Nanobody design against holo-[acyl-carrier-protein] synthase from Eubacteriales

Target sequence: MYPGVDVIEIERVEQAFKRQPKLVERLFTERECKALKGKAVQSYAARFAGKEAILKTLGSELPGLSWHDIEILTNPSGEPIVYLSSRAMAKVSVRGGSQVRVSLSHNRTQAMAFAILT

Starting nanobody binder, numbered sequentially rather than by an antibody scheme: QVQLVETGGGLVQPGGSLRLSCTASGFTLSNYEMNWVRQAPGKGLEWLSGIDDASGLTYYADSVKGRFTISRDNAKNTLYLQMNSLQPDDTAVYFCARNKFRDILNEFEYWGQGTQVTVSS

The two are predicted to dock like this:
């Protein structure tokens, strides 16, 4: 199994969104955007950190994936659920795994994610 | 020796069209998120359009959507911006810009020298 972790400053995410107006849509799928609509920037930052952590479980030199290949949604209890595209799932399989799980957290200034490929 | 070289700017009348090119060297263009930005006289930088690395999905600022089209030719390692229905407020220096590898949140890491587009009658 392979771990991945990411920590990001929430202000950095906020500044990036101001600089590039379509960045939210560039990072997040339509389903993710719908789920994040109306939430504070901390939630966006945590999801981005989640995508980074998941990518790290696939290997930091990996080519050929984009941000929409990784989708983080929540079930009704609030648990994060990872959905991978076919080509992201192929990368998981190359590493001998079958799924990726993620945990998200934040405080006032930082967002954090831990992912594990099993 | 990462380089980005923009060409294709010039003087055009209102309603006209131009196609800008950005030739990349020192890296494979399709491995990075690529962008077009512009700077009008006395203004800050304005992000215009982006193209994702693997998916090739394209994105446009509202100010140019429907008029501008980003594309790339991976065999020529070249990024394009087709600009139609140009108006005087499109007058600016246009740059192509590369994000850091898998770091779309950072400021753009590499820029070209820019190409001047002037729209006037």
């Amino acid at each position: 199994m392979y771990p991945g972790v990411d920590v990001i400053e929430i202000e950095r995410v906020e500044q990036a969104f101001k600089r590039q107006p379509k960045l939210v849509e560039r990072l997040f799928t339509e389903r993710e955007c719908k789920a994040l609509k109306g939430k504070a920037v901390q939630s966006y930052a945590a999801r981005f950190a989640g995508k980074e952590a998941i990518l790290k479980t696939l290997g930091s030199e990996l080519p050929g994936l984009s941000w929409h290949d990784i989708e983080i949604l929540t079930n009704p209890s609030g648990e994060p659920i990872v959905y991978l595209s076919s080509r992201a799932m192929a990368k998981v399989s190359v590493r001998g795994g079958s799924q990726v799980r993620v945990s998200l957290s934040h405080n006032r200034t930082q967002a954090m994610a831990f992912a594990i490929l099993t | 020796q990462v380089q980005l070289v923009e060409t294709g700017g010039g003087l055009v009348q209102p309603g006209g069209s131009l196609r800008l090119s950005c030739t990349a060297s020192g890296f494979t263009l399709s491995n990075y998120e690529m962008n077009w930005v512009r700077q009008a006289p006395g203004k800050g930088l304005e992000w215009l359009s982006g193209i994702d690395d693997a998916s090739g999905l394209t994105y446009y600022a509202d100010s140019v959507k429907g008029r501008f089209t980003i594309s790339r030719d991976n065999a020529k390692n070249t990024l394009y911006l087709q600009m139609n229905s140009l108006q005087p407020d499109d007058t600016a220096v246009y740059f192509c810009a590369r994000n850091k590898f898998r770091d779309i949140l950072n400021e753009f890491e590499y820029w070209g020298q820019g190409t001047q587009v002037t729209v006037s009658s």

Every structure and every effect on binding described here is computed, not measured.

1. Q: How do the binder replacements Ala54 to Val and Ile104 to Pro affect affinity?

A: Predicted affinity increases, and this mutant becomes the baseline. In CDR2, Val54 lies against target Gly64 and Leu65, as alanine does. In CDR3, Pro104 keeps target Leu27 and Trp67 but trades Leu23 and Arg26 for Phe48. Its rigid ring may suit this hydrophobic patch, though either replacement could supply the gain.

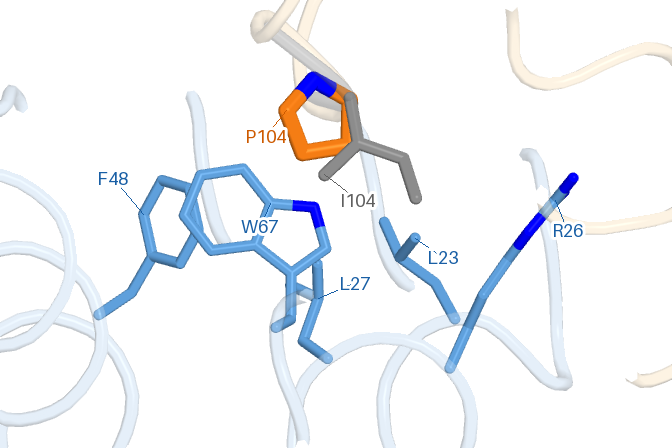
Ile104 to Pro near target Leu27, Phe48 and Trp67, with the old side chain gray, the new one orange and target residues blue. Here and below, any dashes link polar atoms that lie close in one sampled model; the text counts only contacts that most of the models share.

2. Q: Should Ile51 to Thr with Glu107 to Arg be avoided?

A: Yes, predicted binding drops sharply. In the baseline, the Ile51 backbone hydrogen-bonds to target Arg26, and Glu107 rests against target Arg19. The mutant cannot be placed reliably on the target, so repulsion between the new arginine and Arg19 is only a possible cause.

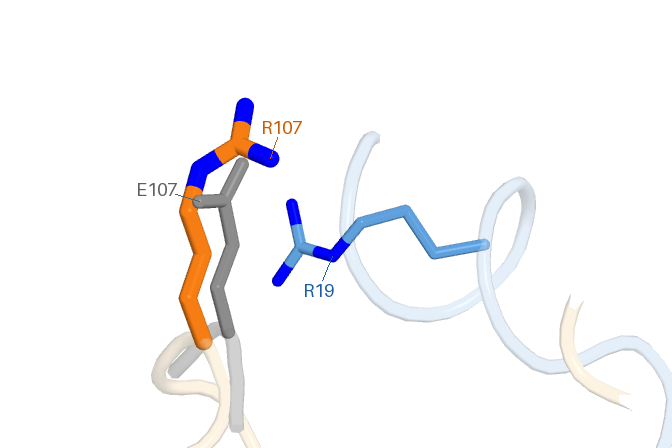
Glu107 to Arg beside target Arg19.

3. Q: Weaker or stronger: the binder with Asp52 to Leu and Tyr59 to Leu?

A: Much weaker, by prediction, with no dependable model of the complex. Baseline Asp52 forms a salt bridge with target Arg26, while Tyr59 lies against target Glu25 and Arg26. Leucine offers neither charge nor a side-chain hydrogen bond, so it probably suits this charged surface poorly.

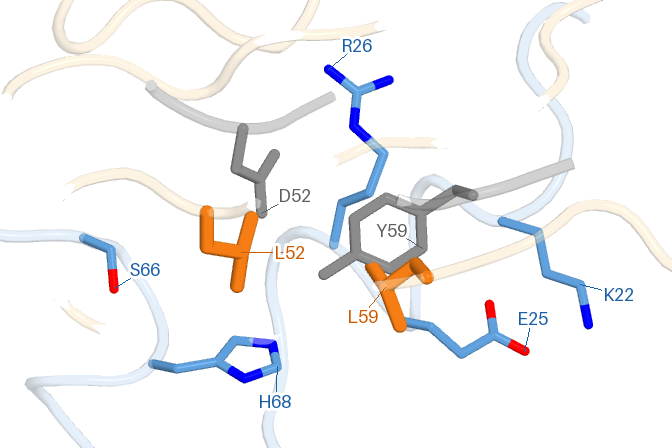
Asp52 to Leu and Tyr59 to Leu near target Lys22, Glu25 and Arg26.

4. Q: What do Asp52 to Gly and Arg102 to Ser do to affinity?

A: Computed affinity falls steeply, and the binder's placement becomes uncertain. Glycine cannot keep the salt bridge to target Arg26, and serine may be too short to copy arginine's hydrogen bond to the backbone of target Leu62. Either loss could matter.

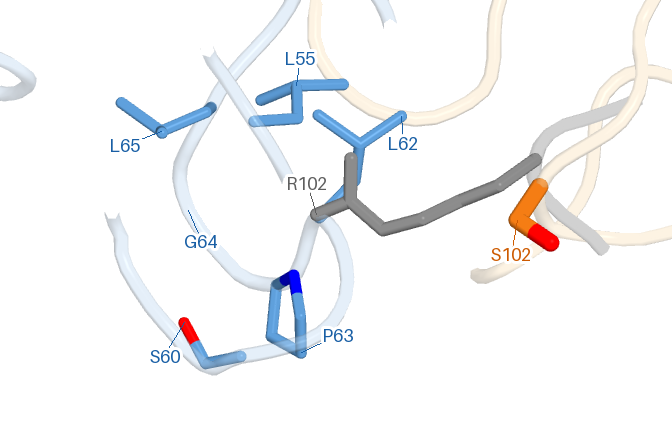
Arg102 to Ser near target Leu55, Ser60 and Leu62.

5. Q: Should Val54 to Ala with Phe101 to Trp be avoided?

A: Yes, modelled binding is far weaker. Ala54 still meets target Gly64 and Leu65. Phe101 has no steady partner, whereas Trp101 touches target Leu62 and hydrogen-bonds to the Ser60 backbone. Binder Arg102 shifts its bond from Leu62 to Ser60, and binder Ile51 loses its bond to target Arg26. This rearrangement may cost more than the new contacts return.

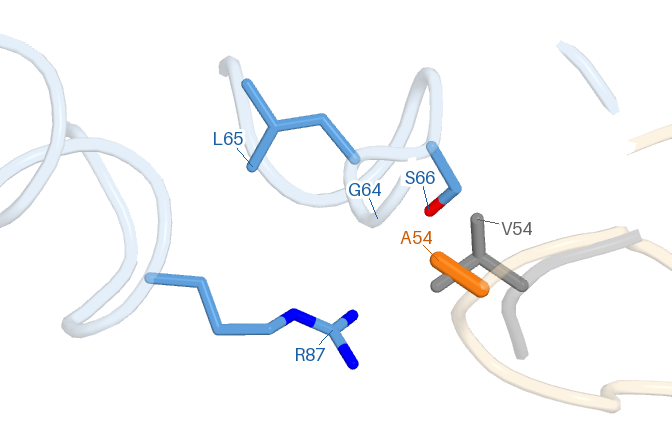
Val54 to Ala beside target Gly64 and Leu65.

6. Q: Weaker or stronger: the binder with Asp52 to Glu and Asn106 to Asp?

A: Weaker, as predicted. Position 106 turns its hydrogen bond with target Arg12 into a salt bridge. However, Glu52 only grazes target Arg26, which loses both its salt bridge to that position and its bond to binder Ile51. The longer acid may fit poorly despite having the same charge.

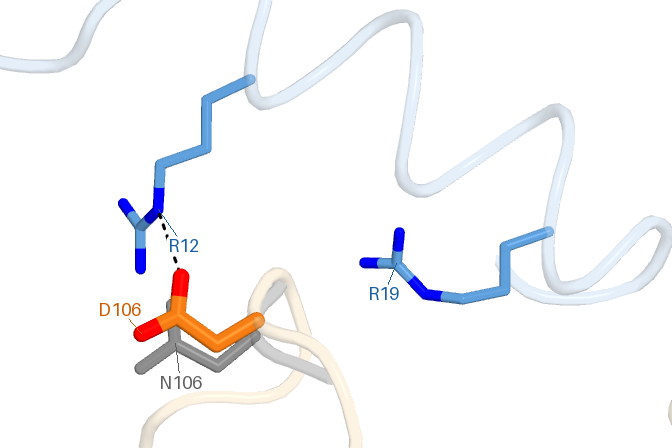
Asn106 to Asp near target Arg12 and Arg19.

7. Q: How does affinity respond to Pro104 to Asp and Phe108 to Thr?

A: Predicted affinity decreases greatly, and no reliable bound structure emerges. Baseline Pro104 sits among target Leu27, Phe48 and Trp67, while Phe108 only brushes target Gln20. Putting a charge into that hydrophobic patch seems the likelier cause, although neither replacement is tested alone.

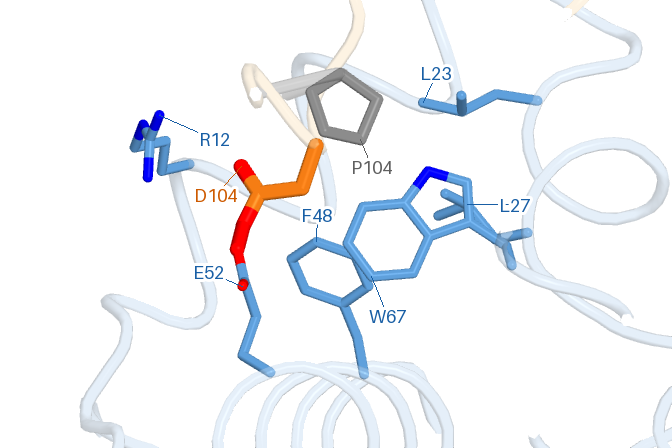
Pro104 to Asp among target Leu27, Phe48, Glu52 and Trp67.

8. Q: Is Glu33 to Asp with Asp52 to Glu a pair to avoid?

A: Yes, computed binding drops heavily, leaving the complex poorly defined. In the baseline, Glu33 of CDR1 hydrogen-bonds to target Trp67, and Asp52 pairs with target Arg26. Both replacements preserve charge, which suggests that side-chain length matters at one or both positions.

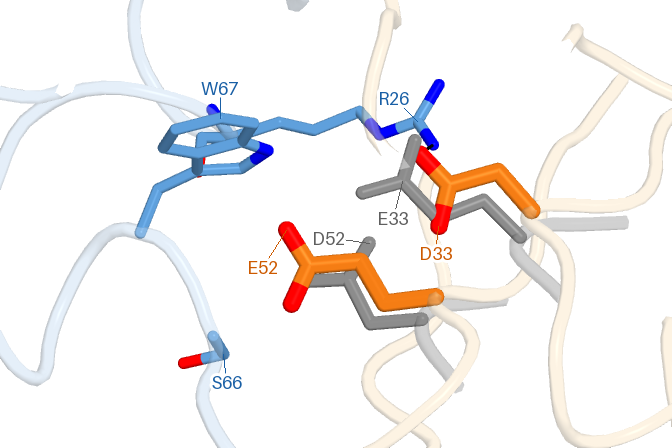
Glu33 to Asp and Asp52 to Glu near target Arg26, Ser66 and Trp67.

9. Q: Weaker or stronger: the binder with Glu33 to Arg and Arg102 to Trp?

A: Far weaker in the prediction, with no trustworthy placement. Arginine cannot accept a hydrogen bond from target Trp67 as glutamate can, and it might repel nearby target Arg26. Bulky Trp102 may also forfeit arginine's bond to the backbone of target Leu62.

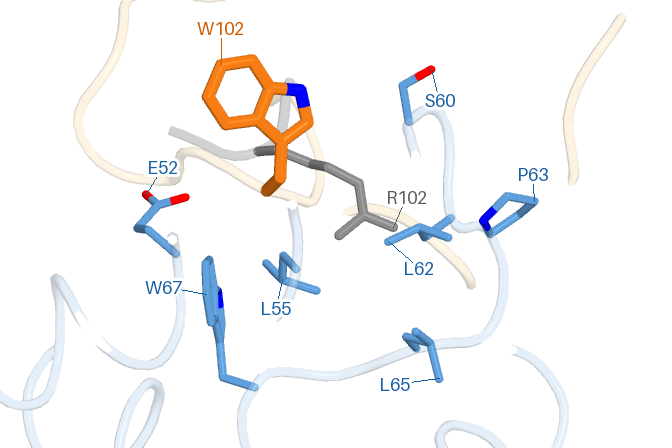
Arg102 to Trp near target Leu55, Ser60, Leu62 and Trp67.

10. Q: What is the effect of Arg102 to Gly and Glu107 to Pro on affinity?

A: Modelled affinity decreases. Gly102 loses the hydrogen bond to target Leu62, and Pro107 here lacks glutamate's contact with target Arg19. Binder Val54 swaps target Leu65 for Arg87, and binder Ile51 lets go of target Arg26. Glycine may loosen CDR3 and unsettle the wider interface.

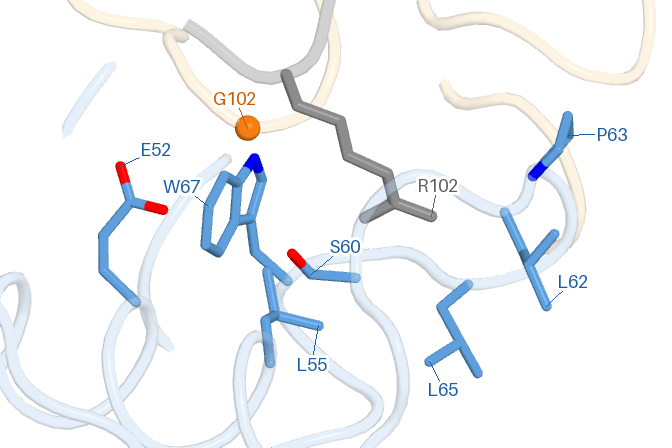
Arg102 to Gly near target Glu52, Leu62 and Trp67.

11. Q: Should Val54 to Tyr with Phe108 to Leu be avoided?

A: Yes, binding is expected to drop. Tyr54 keeps target Gly64 but meets Pro63 instead of Leu65, perhaps because its ring is too large for valine's place. Leu108 loses the faint contact with target Gln20, while binder Leu105 and Glu107 part from target Arg12 and Arg19, respectively.

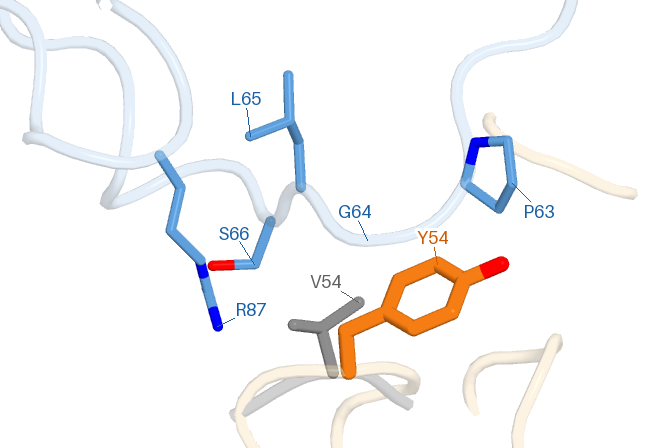
Val54 to Tyr beside target Pro63, Gly64 and Leu65.

12. Q: Weaker or stronger: the binder with Leu105 to Ile and Glu107 to Pro?

A: Stronger, by prediction, and both replacements join the baseline. Ile105 keeps leucine's contacts with target Ile8, Arg12, Ala16 and Phe48 and adds Val13, suggesting a closer fit. Pro107 rests on target Arg19 this time and may stiffen the loop. The gain comes even though binder Asp103 loses its salt bridge to target Arg12.

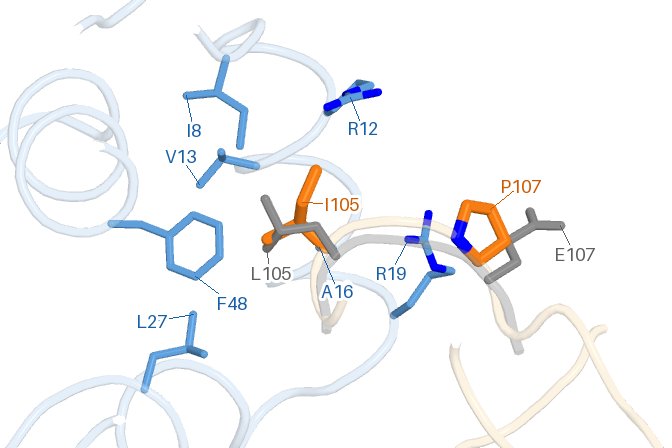
Leu105 to Ile and Glu107 to Pro near target Ile8, Val13, Arg19 and Phe48.

13. Q: How do Asn106 to Asp and Phe108 to Pro affect affinity?

A: Computed affinity increases, making this mutant the baseline. Asp106 forms a salt bridge with target Arg12 in place of a hydrogen bond, plausibly taking over from binder Asp103. Pro108 gives up a glancing contact with target Gln20, so any benefit from it may come through loop shape. The result also points toward Glu52 as the problem in mutant 6.

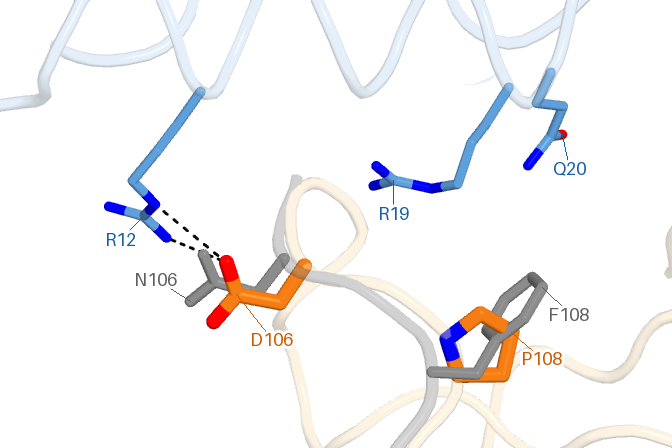
Asn106 to Asp and Phe108 to Pro near target Arg12, Arg19 and Gln20.

14. Q: Should Gly50 to Glu with Ile105 to Tyr be avoided?

A: Yes, predicted binding falls a long way. Gly50 hardly reaches target Arg26, whereas Glu50 forms a salt bridge with it and hydrogen-bonds to target Gln20. Yet Arg26 loses its bonds to binder Asn35 and Ile51, and Tyr105 lacks isoleucine's contact with target Ala16. Either larger side chain may crowd its site.

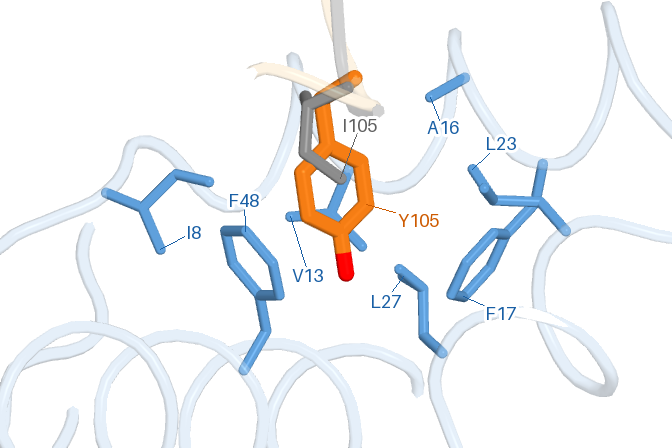
Ile105 to Tyr among target Ile8, Val13, Ala16 and Phe48.

15. Q: Weaker or stronger: the binder with Leu57 to Tyr and Asp106 to Gly?

A: Weaker, as modelled. Leu57 skims target His68, and Tyr57 finds no lasting partner. Gly106 makes a backbone hydrogen bond to target Arg19 but surrenders the salt bridge to Arg12, and binder Ile105 loses target Val13. Binder Asp103 pairs with Arg12 again, apparently without making up the difference.

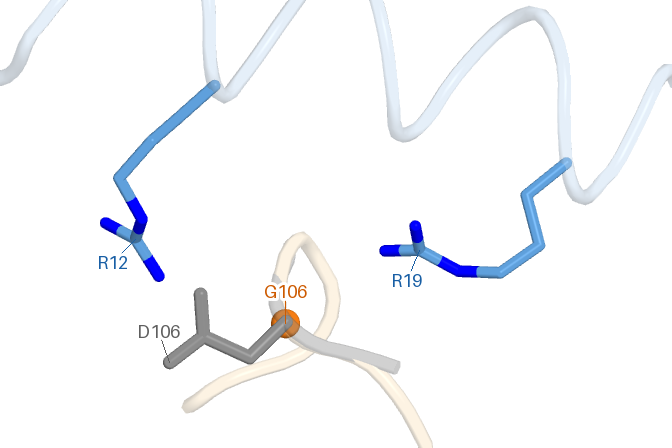
Asp106 to Gly near target Arg12 and Arg19.

16. Q: What do Gly50 to Tyr and Asp106 to Thr do to affinity?

A: Predicted affinity decreases sharply. Unlike glycine, Tyr50 presses against target Arg26, which loses its bonds to binder Asn35, Ile51 and Asp52. As in mutant 14, a side chain here appears to disrupt that network. Neutral Thr106 also gives up the salt bridge to target Arg12, so both replacements may contribute.

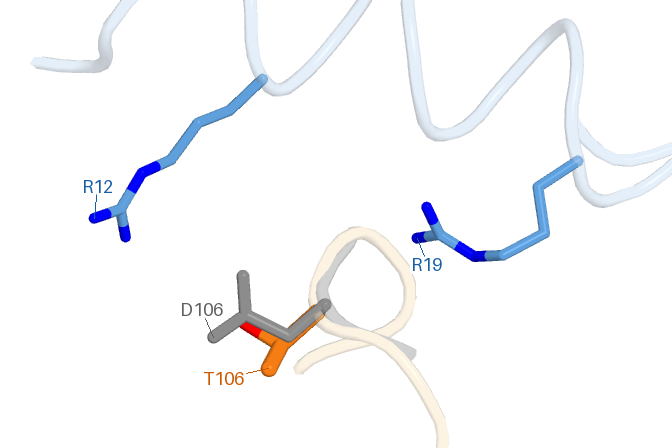
Asp106 to Thr near target Arg12 and Arg19.

17. Q: Should Ile105 to Leu with Pro107 to Glu be avoided?

A: Yes, computed binding drops. Leu105 loses target Val13, Glu107 keeps the contact with target Arg19, and binder Asp103 regains its salt bridge to target Arg12. This reversal of mutant 12 supports Ile105 and Pro107 as a pair, without separating their effects.

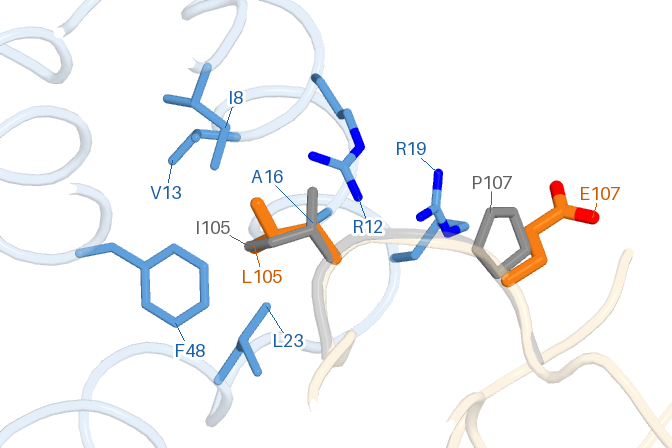
Ile105 to Leu and Pro107 to Glu near target Arg12, Val13, Arg19 and Phe48.

The best design is mutant 13, predicted to bind far better than the starting nanobody. It carries Ala54 to Val, Ile104 to Pro, Leu105 to Ile, Asn106 to Asp, Glu107 to Pro and Phe108 to Pro.

Final sequence: QVQLVETGGGLVQPGGSLRLSCTASGFTLSNYEMNWVRQAPGKGLEWLSGIDDVSGLTYYADSVKGRFTISRDNAKNTLYLQMNSLQPDDTAVYFCARNKFRDPIDPPEYWGQGTQVTVSS

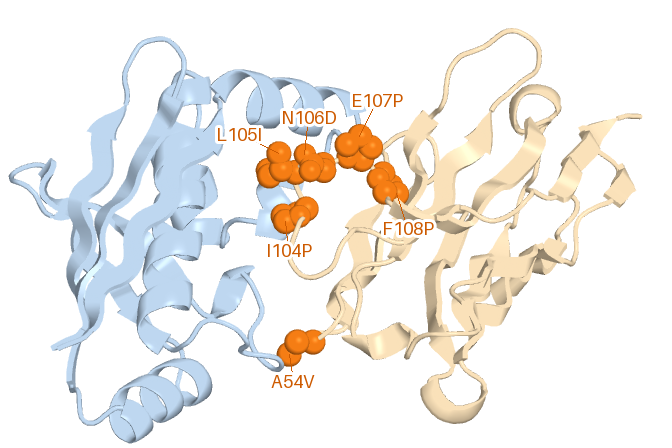
The final complex, with the target pale blue, the binder pale orange and side chains that differ from the start as orange spheres.

The predictions favor a binder that surrounds target Arg26 with Asp52, Asn35, Tyr59 and the backbones of Met34 and Ile51, with glycine at position 50 apparently leaving it room. Binder Glu33 hydrogen-bonds to target Trp67, while compact Val54 and long Arg102 reach the target loop from Ser60 to Leu65. Framework Trp47 and Asp62 contact the stretch around target Lys22, though neither is varied.

In CDR3, the predictions favor nonpolar Pro104 and Ile105 against the target's hydrophobic patch around Phe48, an acid at 106 facing target Arg12, and prolines at 107 and 108. They disfavor bulk at binder positions 50, 54, 101 and 105, a negative charge at 104, arginine at 107, and replacing Glu33, Asp52 or Arg102. Because the replacements all come in pairs, each single-position preference remains an inference.